# Side-chain replacements in an antibody Fv against a GYD domain-containing protein

The target was a bacterial GYD domain-containing protein: MPIFMMFGKYTTEAMQGISPGRTEKAVRLIKANGGKVVSMYAVMGKHDLVFTLDFPDSESAFATSVALNQLTGITFTTSPVVEVEMFDRLIAKAKEI

The starting antibody Fv, numbered sequentially along each chain, was: VH: QVQLQESGPGLVKPSETLSLTCTVSGFSLSYYASHWVRQAPGKGLEWLGVIESDGETGYNTPFTSRLTISVDTSKNQFSLKLSSVTAADTAVYYCAREEDYEELHWGQGTLVTVSS VL: EIVLTQSPDFQSVTPKEKVTITCRASQSVYENLHWYQQKPDQSPKLLIKHASELQSGIPSRFSGSGSGTDFTLTINSLEAEDAATYYCQQLGWYTATFGQGTKLEIK

Modelled complex:
Amino acid sequence: MPIFMMFGKYTTEAMQGISPGRTEKAVRLIKANGGKVVSMYAVMGKHDLVFTLDFPDSESAFATSVALNQLTGITFTTSPVVEVEMFDRLIAKAKEI
Amino acid sequence: QVQLQESGPGLVKPSETLSLTCTVSGFSLSYYASHWVRQAPGKGLEWLGVIESDGETGYNTPFTSRLTISVDTSKNQFSLKLSSVTAADTAVYYCAREEDYEELHWGQGTLVTVSS
Amino acid sequence: EIVLTQSPDFQSVTPKEKVTITCRASQSVYENLHWYQQKPDQSPKLLIKHASELQSGIPSRFSGSGSGTDFTLTINSLEAEDAATYYCQQLGWYTATFGQGTKLEIK
């Protein structure tokens, strides 16, 4: 399954709605859209949250990103990712004639 | 050890309200969704509904007009009320919780008989 | 609303034989499909989660496969203790659904 990284930033409104149940709802929403949670971290710096998720396709990841923004009020920026080993193989393949 | 235990009256009269409580030990309801499922004698499992820790609910369509599920996270309990019962509501009622946000883990079940 | 349809409703099987039970969803549930075993007067017991993940303590003769809409529970070399009713179940956003059940008897 393709891997995606989602970088979240709390809005002022989302800070007011923080509750113990919000993570439960986020995980349920991810799974209801065919996603799998690889990891979830609270982080310091430019962002507040980093999720690593598997989805069956980019459409599912896109729909989930929108739904999570609506559910939580957290602004997520989503990037498809590949492992560095896969990236290296792709580069090696692209150099062949 | 995580346990769920159903409690409530075993006999309810027709047209009255069936009321059950599930008491949970070994984990906090503040983090997980809670479900009610029933099984009429000799029949299959029938999902009734779910409640999240913040009180938001989802009900199986046939029950939307008669079913109320509630949660009290301070008591680590959640409850079911089913109004206007008939003999068709006679069943074993199970409470269950989601494990790892994906599968259900079940209580022992309690038989409720609807009879005059 | 997602409907889960199991096949067969009932099967009588000779010990040591292979049993296959199917579950079809009316729309994709991805891999969010779980299998339960229920013996008389007992709560359902989880066998397989996410279509294919065998639970700890469940004999390796049980296996699950499928994704999307078509799922299969397989029991290799059936044993007498496997006489039970089997249910598939999906769990979604504010919803859950069970198949109608498959009753297995051992001859």

All structures and effects on binding described here were computed from a model's assessment of the interface, and none was measured.

## 1. Heavy-chain position 102

Replacing E with F at heavy-chain position 102 gave a mutant that underperformed the starting design in silico. The glutamate had rested against target K31 and formed a salt bridge with it, whereas the mutant could not be placed reliably on the target. Phenylalanine offers a lysine no countercharge, which may explain the loss. The start remained the working design.

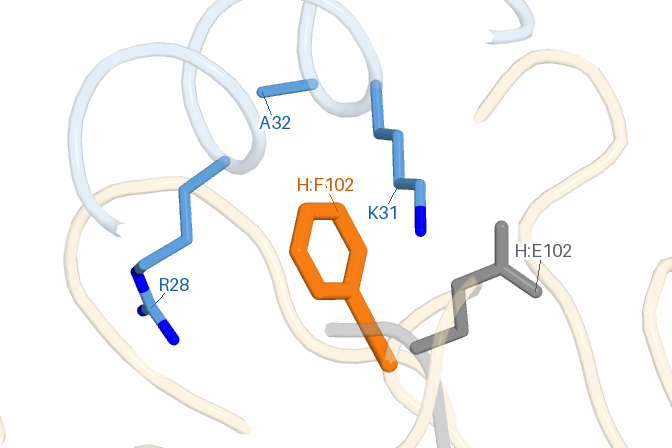
E to F at heavy-chain position 102, with the old side chain gray, the new one orange, and target R28, K31 and A32 blue. Dashes in these pictures mark polar contacts in a single prediction; the text counts only contacts that most of the models share.

## 2. Heavy-chain position 56

With E to D at heavy-chain position 56, the mutant roughly matched the working design in silico and was not kept. Both acids formed a salt bridge with target K25, suggesting that charge mattered more than length in this setting.

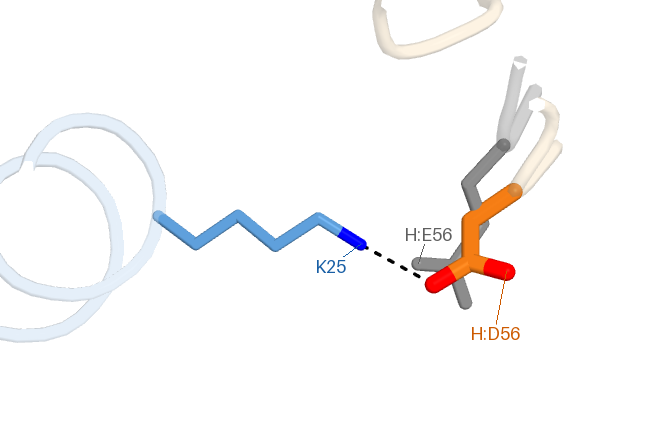
E to D at heavy-chain position 56, beside target K25.

## 3. Heavy-chain position 53 and light-chain position 93

This mutant combined S to D at heavy-chain position 53 with W to F at light-chain position 93, and came out about level in silico. The serine had only grazed target G21 and E24, while the aspartate brought a like charge close to E24. The phenylalanine preserved the tryptophan's packing against target R28, L29 and L71, so a smaller ring apparently sufficed. Neither replacement was retained.

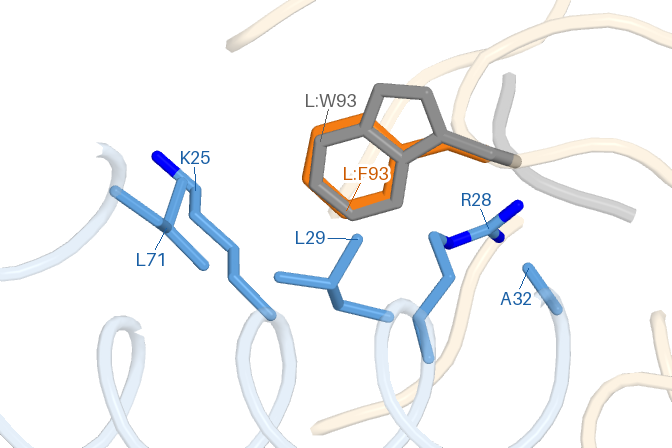
W to F at light-chain position 93, with target K25, R28, L29, A32 and L71.

## 4. Heavy-chain positions 30 and 101

Two heavy-chain replacements, S to Q at position 30 and Y to H at position 101, together made little difference in silico and were set aside. The glutamine gave up a marginal contact with target G21. The histidine, another flat ring, still lay against target E24 and V27 but exchanged K31 for R28.

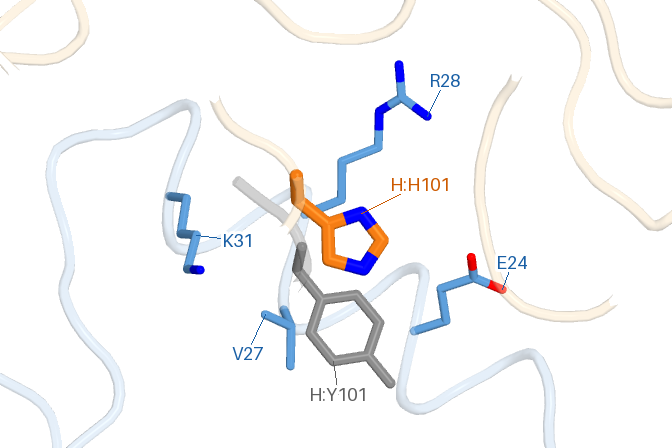
Y to H at heavy-chain position 101, with target E24, V27, R28 and K31.

## 5. Heavy-chain position 98

The mutant carrying E to Y at heavy-chain position 98 was on a par with the working design in silico. The glutamate had formed a salt bridge with target R28 while sitting near the like charge of E24; the tyrosine packed against both, and several other contacts shifted. Losing an attraction and a repulsion together may have balanced out. The glutamate stayed.

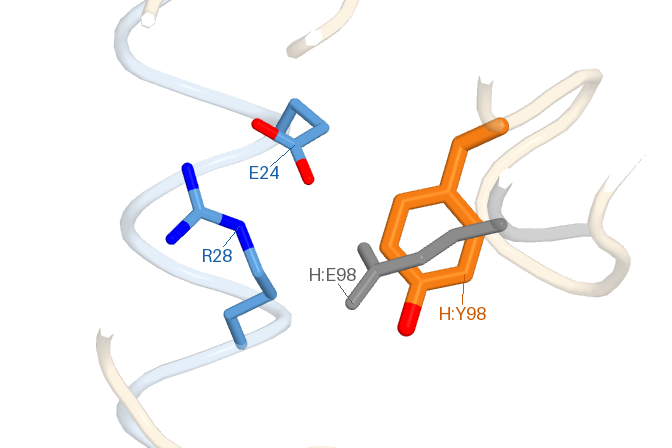
E to Y at heavy-chain position 98, with target E24 and R28.

## 6. Light-chain position 94

Changing Y to D at light-chain position 94 made the Fv underperform in silico, and the replacement was dropped. The tyrosine had only brushed target K25 and R28. An acid might seem suited to those basic neighbours, but no dependable complex emerged, and the contacts left the loss unexplained.

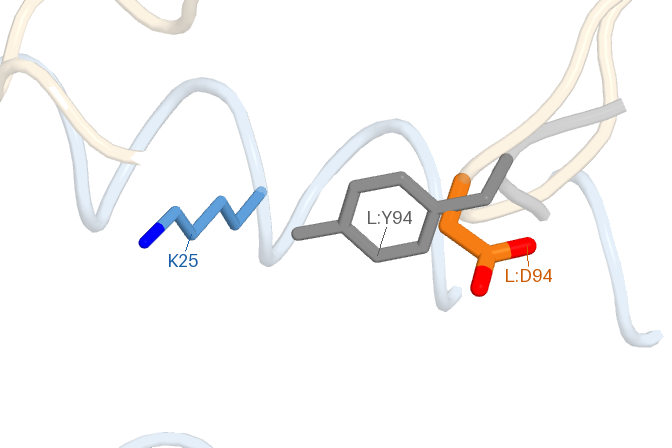
Y to D at light-chain position 94, with target K25.

## 7. Light-chain position 93

The replacement W to Y at light-chain position 93 underperformed in silico and was discarded. The tryptophan had covered target R28, L29 and L71, while the mutant's placement was uncertain. Since phenylalanine had been tolerated in mutant 3, the likely difficulty was tyrosine's hydroxyl, a polar group that is costly to bury beside leucines.

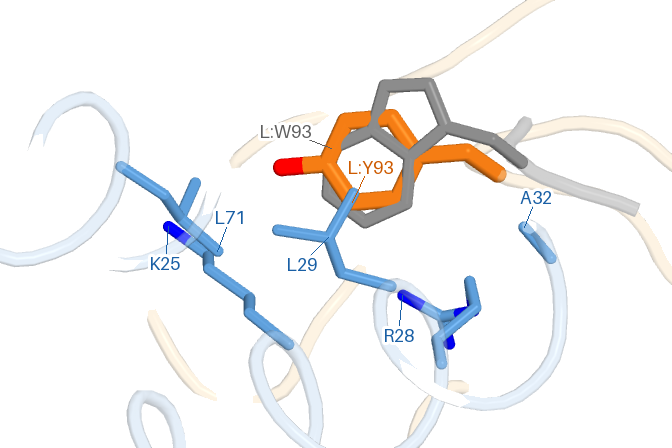
W to Y at light-chain position 93, with target K25, R28, L29, A32 and L71.

## 8. Heavy-chain position 103

With E to I at heavy-chain position 103, the mutant outperformed the working design in silico and took its place. Neither residue touched the target consistently. Elsewhere, heavy-chain S30 gained packing against target P20 and a backbone-to-backbone hydrogen bond with G21, and heavy-chain E98 gained packing against target R28. The benefit was presumably indirect, perhaps through the seating of the CDR-H3 loop.

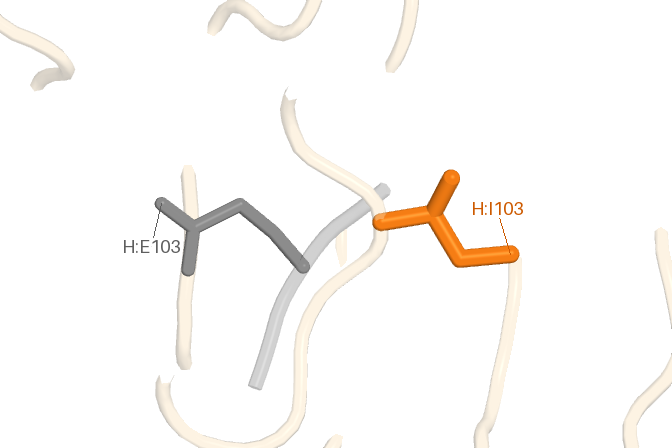
E to I at heavy-chain position 103, with no target residue near enough to be drawn.

## 9. Heavy-chain position 31 and light-chain position 92

Pairing Y to V at heavy-chain position 31 with G to Q at light-chain position 92 produced a mutant that underperformed in silico. The tyrosine had leaned on target P20 and the glycine had skimmed target R28, but the new complex could not be modelled with confidence. Lost ring packing or crowding at the former glycine could have been responsible. Both replacements were dropped.

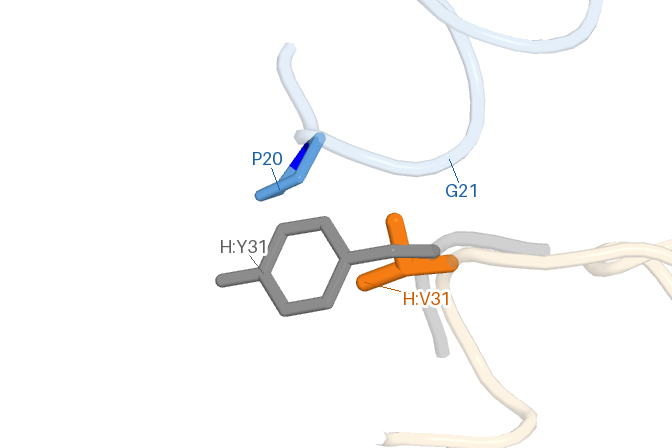
Y to V at heavy-chain position 31, with target P20 and G21.

## 10. Light-chain position 93

On its own, W to F at light-chain position 93 roughly tied with the working design in silico and was not adopted. In this background the tryptophan had contacted target R28, L29 and A32. The phenylalanine kept the first two and made a backbone hydrogen bond with R28, again suggesting that the full indole was unnecessary.

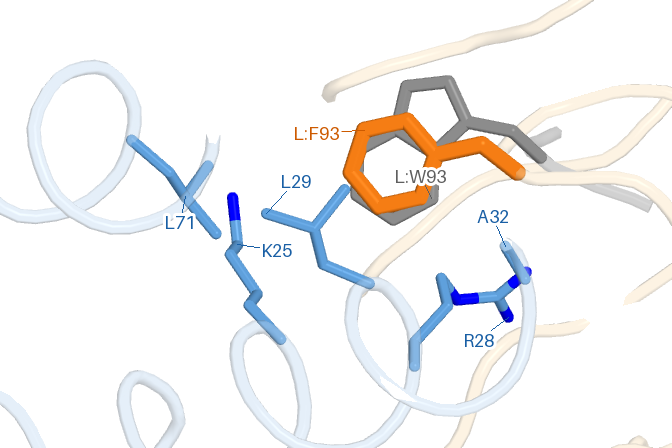
W to F at light-chain position 93, with target K25, R28, L29, A32 and L71.

## 11. Heavy-chain positions 29 and 56

Together, the heavy-chain replacements L to S at position 29 and E to D at position 56 outperformed the working design by a wide margin in silico. Both were carried forward. The leucine had made no lasting target contact, whereas the serine hydrogen-bonded to target E24. The glutamate had by now been only just reaching target K25, and the aspartate restored the salt bridge.

The CDR-H1 loop also changed partners. Heavy-chain S30 released target P20 and G21, and heavy-chain Y31 moved from target P20 onto E24, K25 and R28, whose long side chains offer a ring ample hydrocarbon surface. The neutral result of mutant 2 hinted at a role for the serine, but that background differed, so neither replacement could be credited alone.

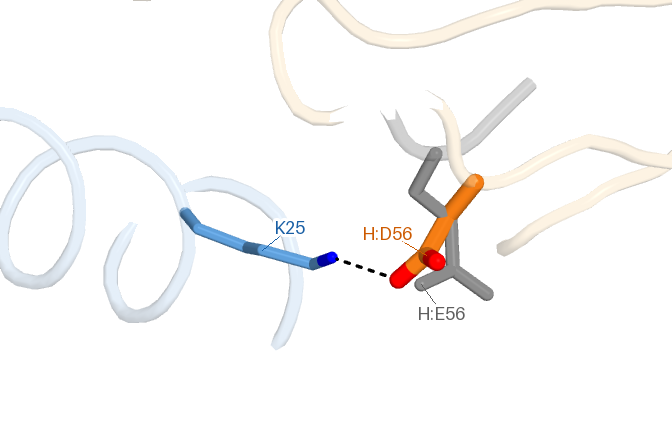
E to D at heavy-chain position 56, beside target K25.

## 12. Light-chain position 32

The mutant with N to D at light-chain position 32 underperformed severely in silico and was rejected. The asparagine had hydrogen-bonded to the backbone of target K31, while the aspartate made only glancing contact with K31 and A32. The two side chains are nearly the same size, but an amide can donate a hydrogen bond to a backbone carbonyl and a carboxylate cannot. That difference probably accounted for the loss.

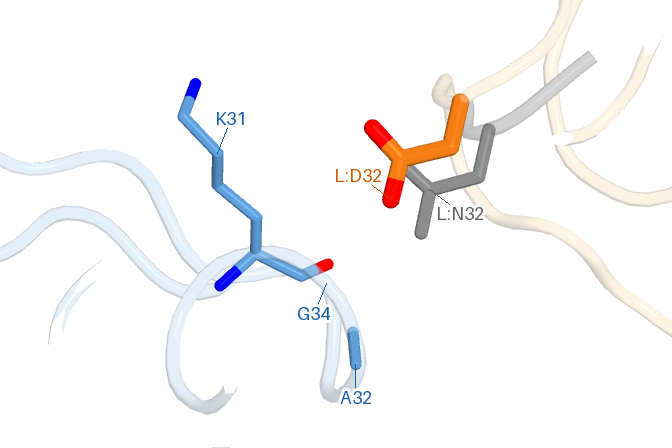
N to D at light-chain position 32, with target K31, A32 and G34.

## 13. Heavy-chain position 31 and light-chain position 30

When Y to K at heavy-chain position 31 accompanied Y to L at light-chain position 30, the Fv greatly underperformed in silico. The heavy-chain tyrosine had lain across target E24, K25 and R28, and the light-chain tyrosine against target N33, G34 and P56. No trustworthy arrangement was found for the mutant. Losing either ring, or bringing a lysine to a basic patch, could have contributed. Both tyrosines stayed.

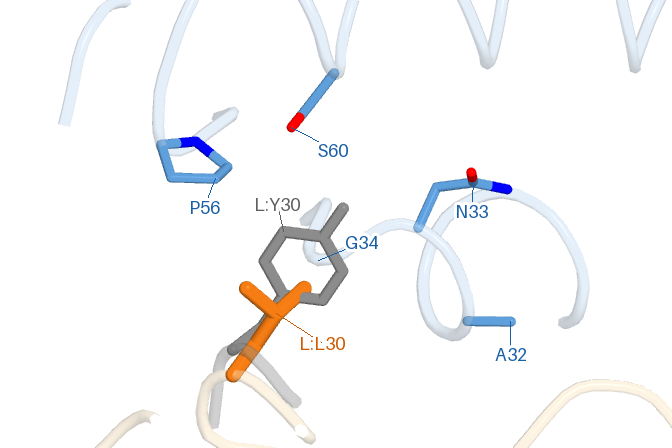
Y to L at light-chain position 30, with target A32, N33, G34, P56 and S60.

## 14. Heavy-chain position 29 and light-chain position 93

Combining S to N at heavy-chain position 29 with W to L at light-chain position 93 left performance about unchanged in silico, and neither was kept. The asparagine scarcely reached target E24, so the serine's hydrogen bond appeared dispensable. The leucine retained packing against target L29 and A32 and the backbone hydrogen bond with R28, but no longer packed against K25 or R28. Light-chain Y94 also lost a hydrogen bond to target K25.

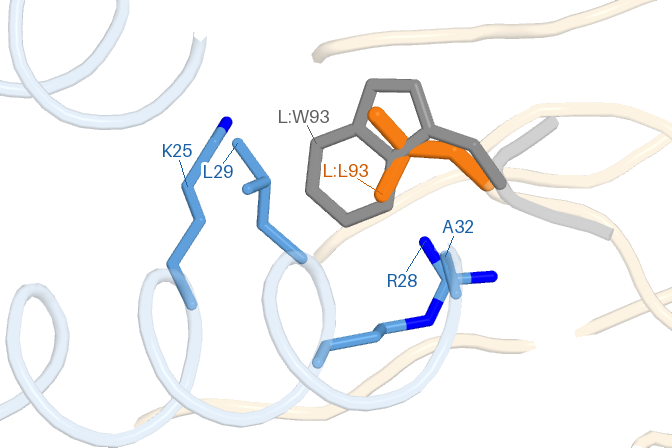
W to L at light-chain position 93, with target K25, R28, L29 and A32.

## 15. Heavy-chain position 101

After Y to D at heavy-chain position 101, the mutant underperformed in silico and was set aside. The tyrosine had spanned target R28, K31 and A32; the aspartate engaged only K31, through packing and a salt bridge. Light-chain W93 gained contact with target L71 but lost its backbone hydrogen bond to R28. Heavy-chain S29 lost its hydrogen bond to target E24, and heavy-chain E52 its packing against target K25. The new ion pair apparently did not repay these losses.

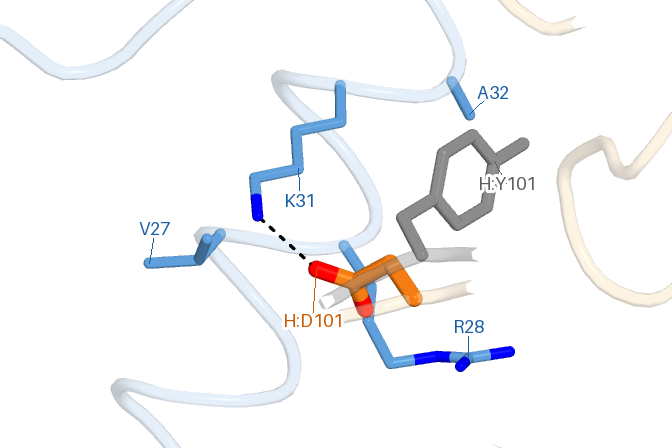
Y to D at heavy-chain position 101, with target V27, R28, K31 and A32.

## 16. Light-chain position 94

Changing Y to H at light-chain position 94 gave a mutant that outperformed the working design in silico and succeeded it. The tyrosine had hydrogen-bonded to target K25, whereas the histidine merely grazed target R28. Heavy-chain E52 also lost a salt bridge with target R28. These contacts did not explain the gain.

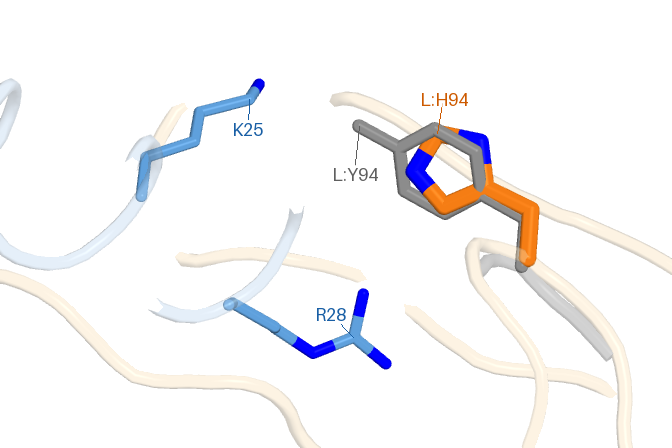
Y to H at light-chain position 94, with target K25 and R28.

## The resulting design and the target's preferences

Mutant 16 was the best design overall and far outperformed the start in silico. It carried L to S at position 29, E to D at position 56 and E to I at position 103 of the heavy chain, with Y to H at light-chain position 94.

Its sequence was: VH: QVQLQESGPGLVKPSETLSLTCTVSGFSSSYYASHWVRQAPGKGLEWLGVIESDGDTGYNTPFTSRLTISVDTSKNQFSLKLSSVTAADTAVYYCAREEDYEILHWGQGTLVTVSS VL: EIVLTQSPDFQSVTPKEKVTITCRASQSVYENLHWYQQKPDQSPKLLIKHASELQSGIPSRFSGSGSGTDFTLTINSLEAEDAATYYCQQLGWHTATFGQGTKLEIK

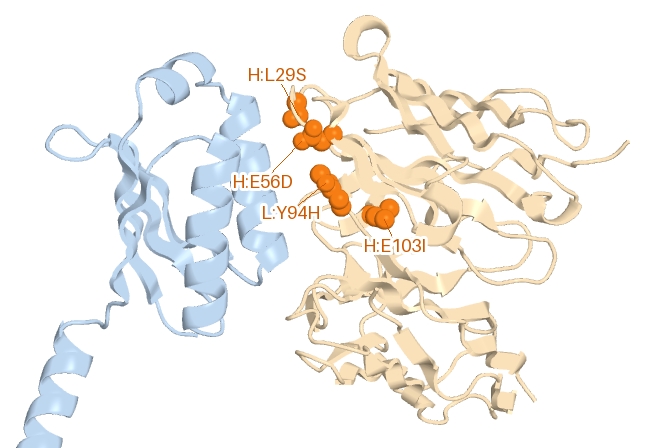
The whole final complex, with the target pale blue, the binder pale orange and the side chains that differ from the start as orange spheres.

The predictions favored acids facing the target's basic residues: heavy-chain E52, D54 and D56 around target K25, heavy-chain E98 at target R28, heavy-chain D100 at target K31, and light-chain E31 at target K36. Tyrosines at heavy-chain positions 31 and 101 and light-chain position 30 supplied broad packing. Light-chain position 93 appeared to need a hydrophobic side chain over target L29, with W, F or L serving, and light-chain position 32 a hydrogen-bond donor for the backbone of target K31. A small polar residue at heavy-chain position 29, alongside D56, was also favored, as were heavy-chain I103 and light-chain H94 for less evident reasons.

The predictions disfavored adding acids indiscriminately, since aspartate underperformed at light-chain positions 32 and 94 and heavy-chain position 101. They also argued against tyrosine at light-chain position 93, phenylalanine in place of heavy-chain E102, and both paired replacements that removed heavy-chain Y31.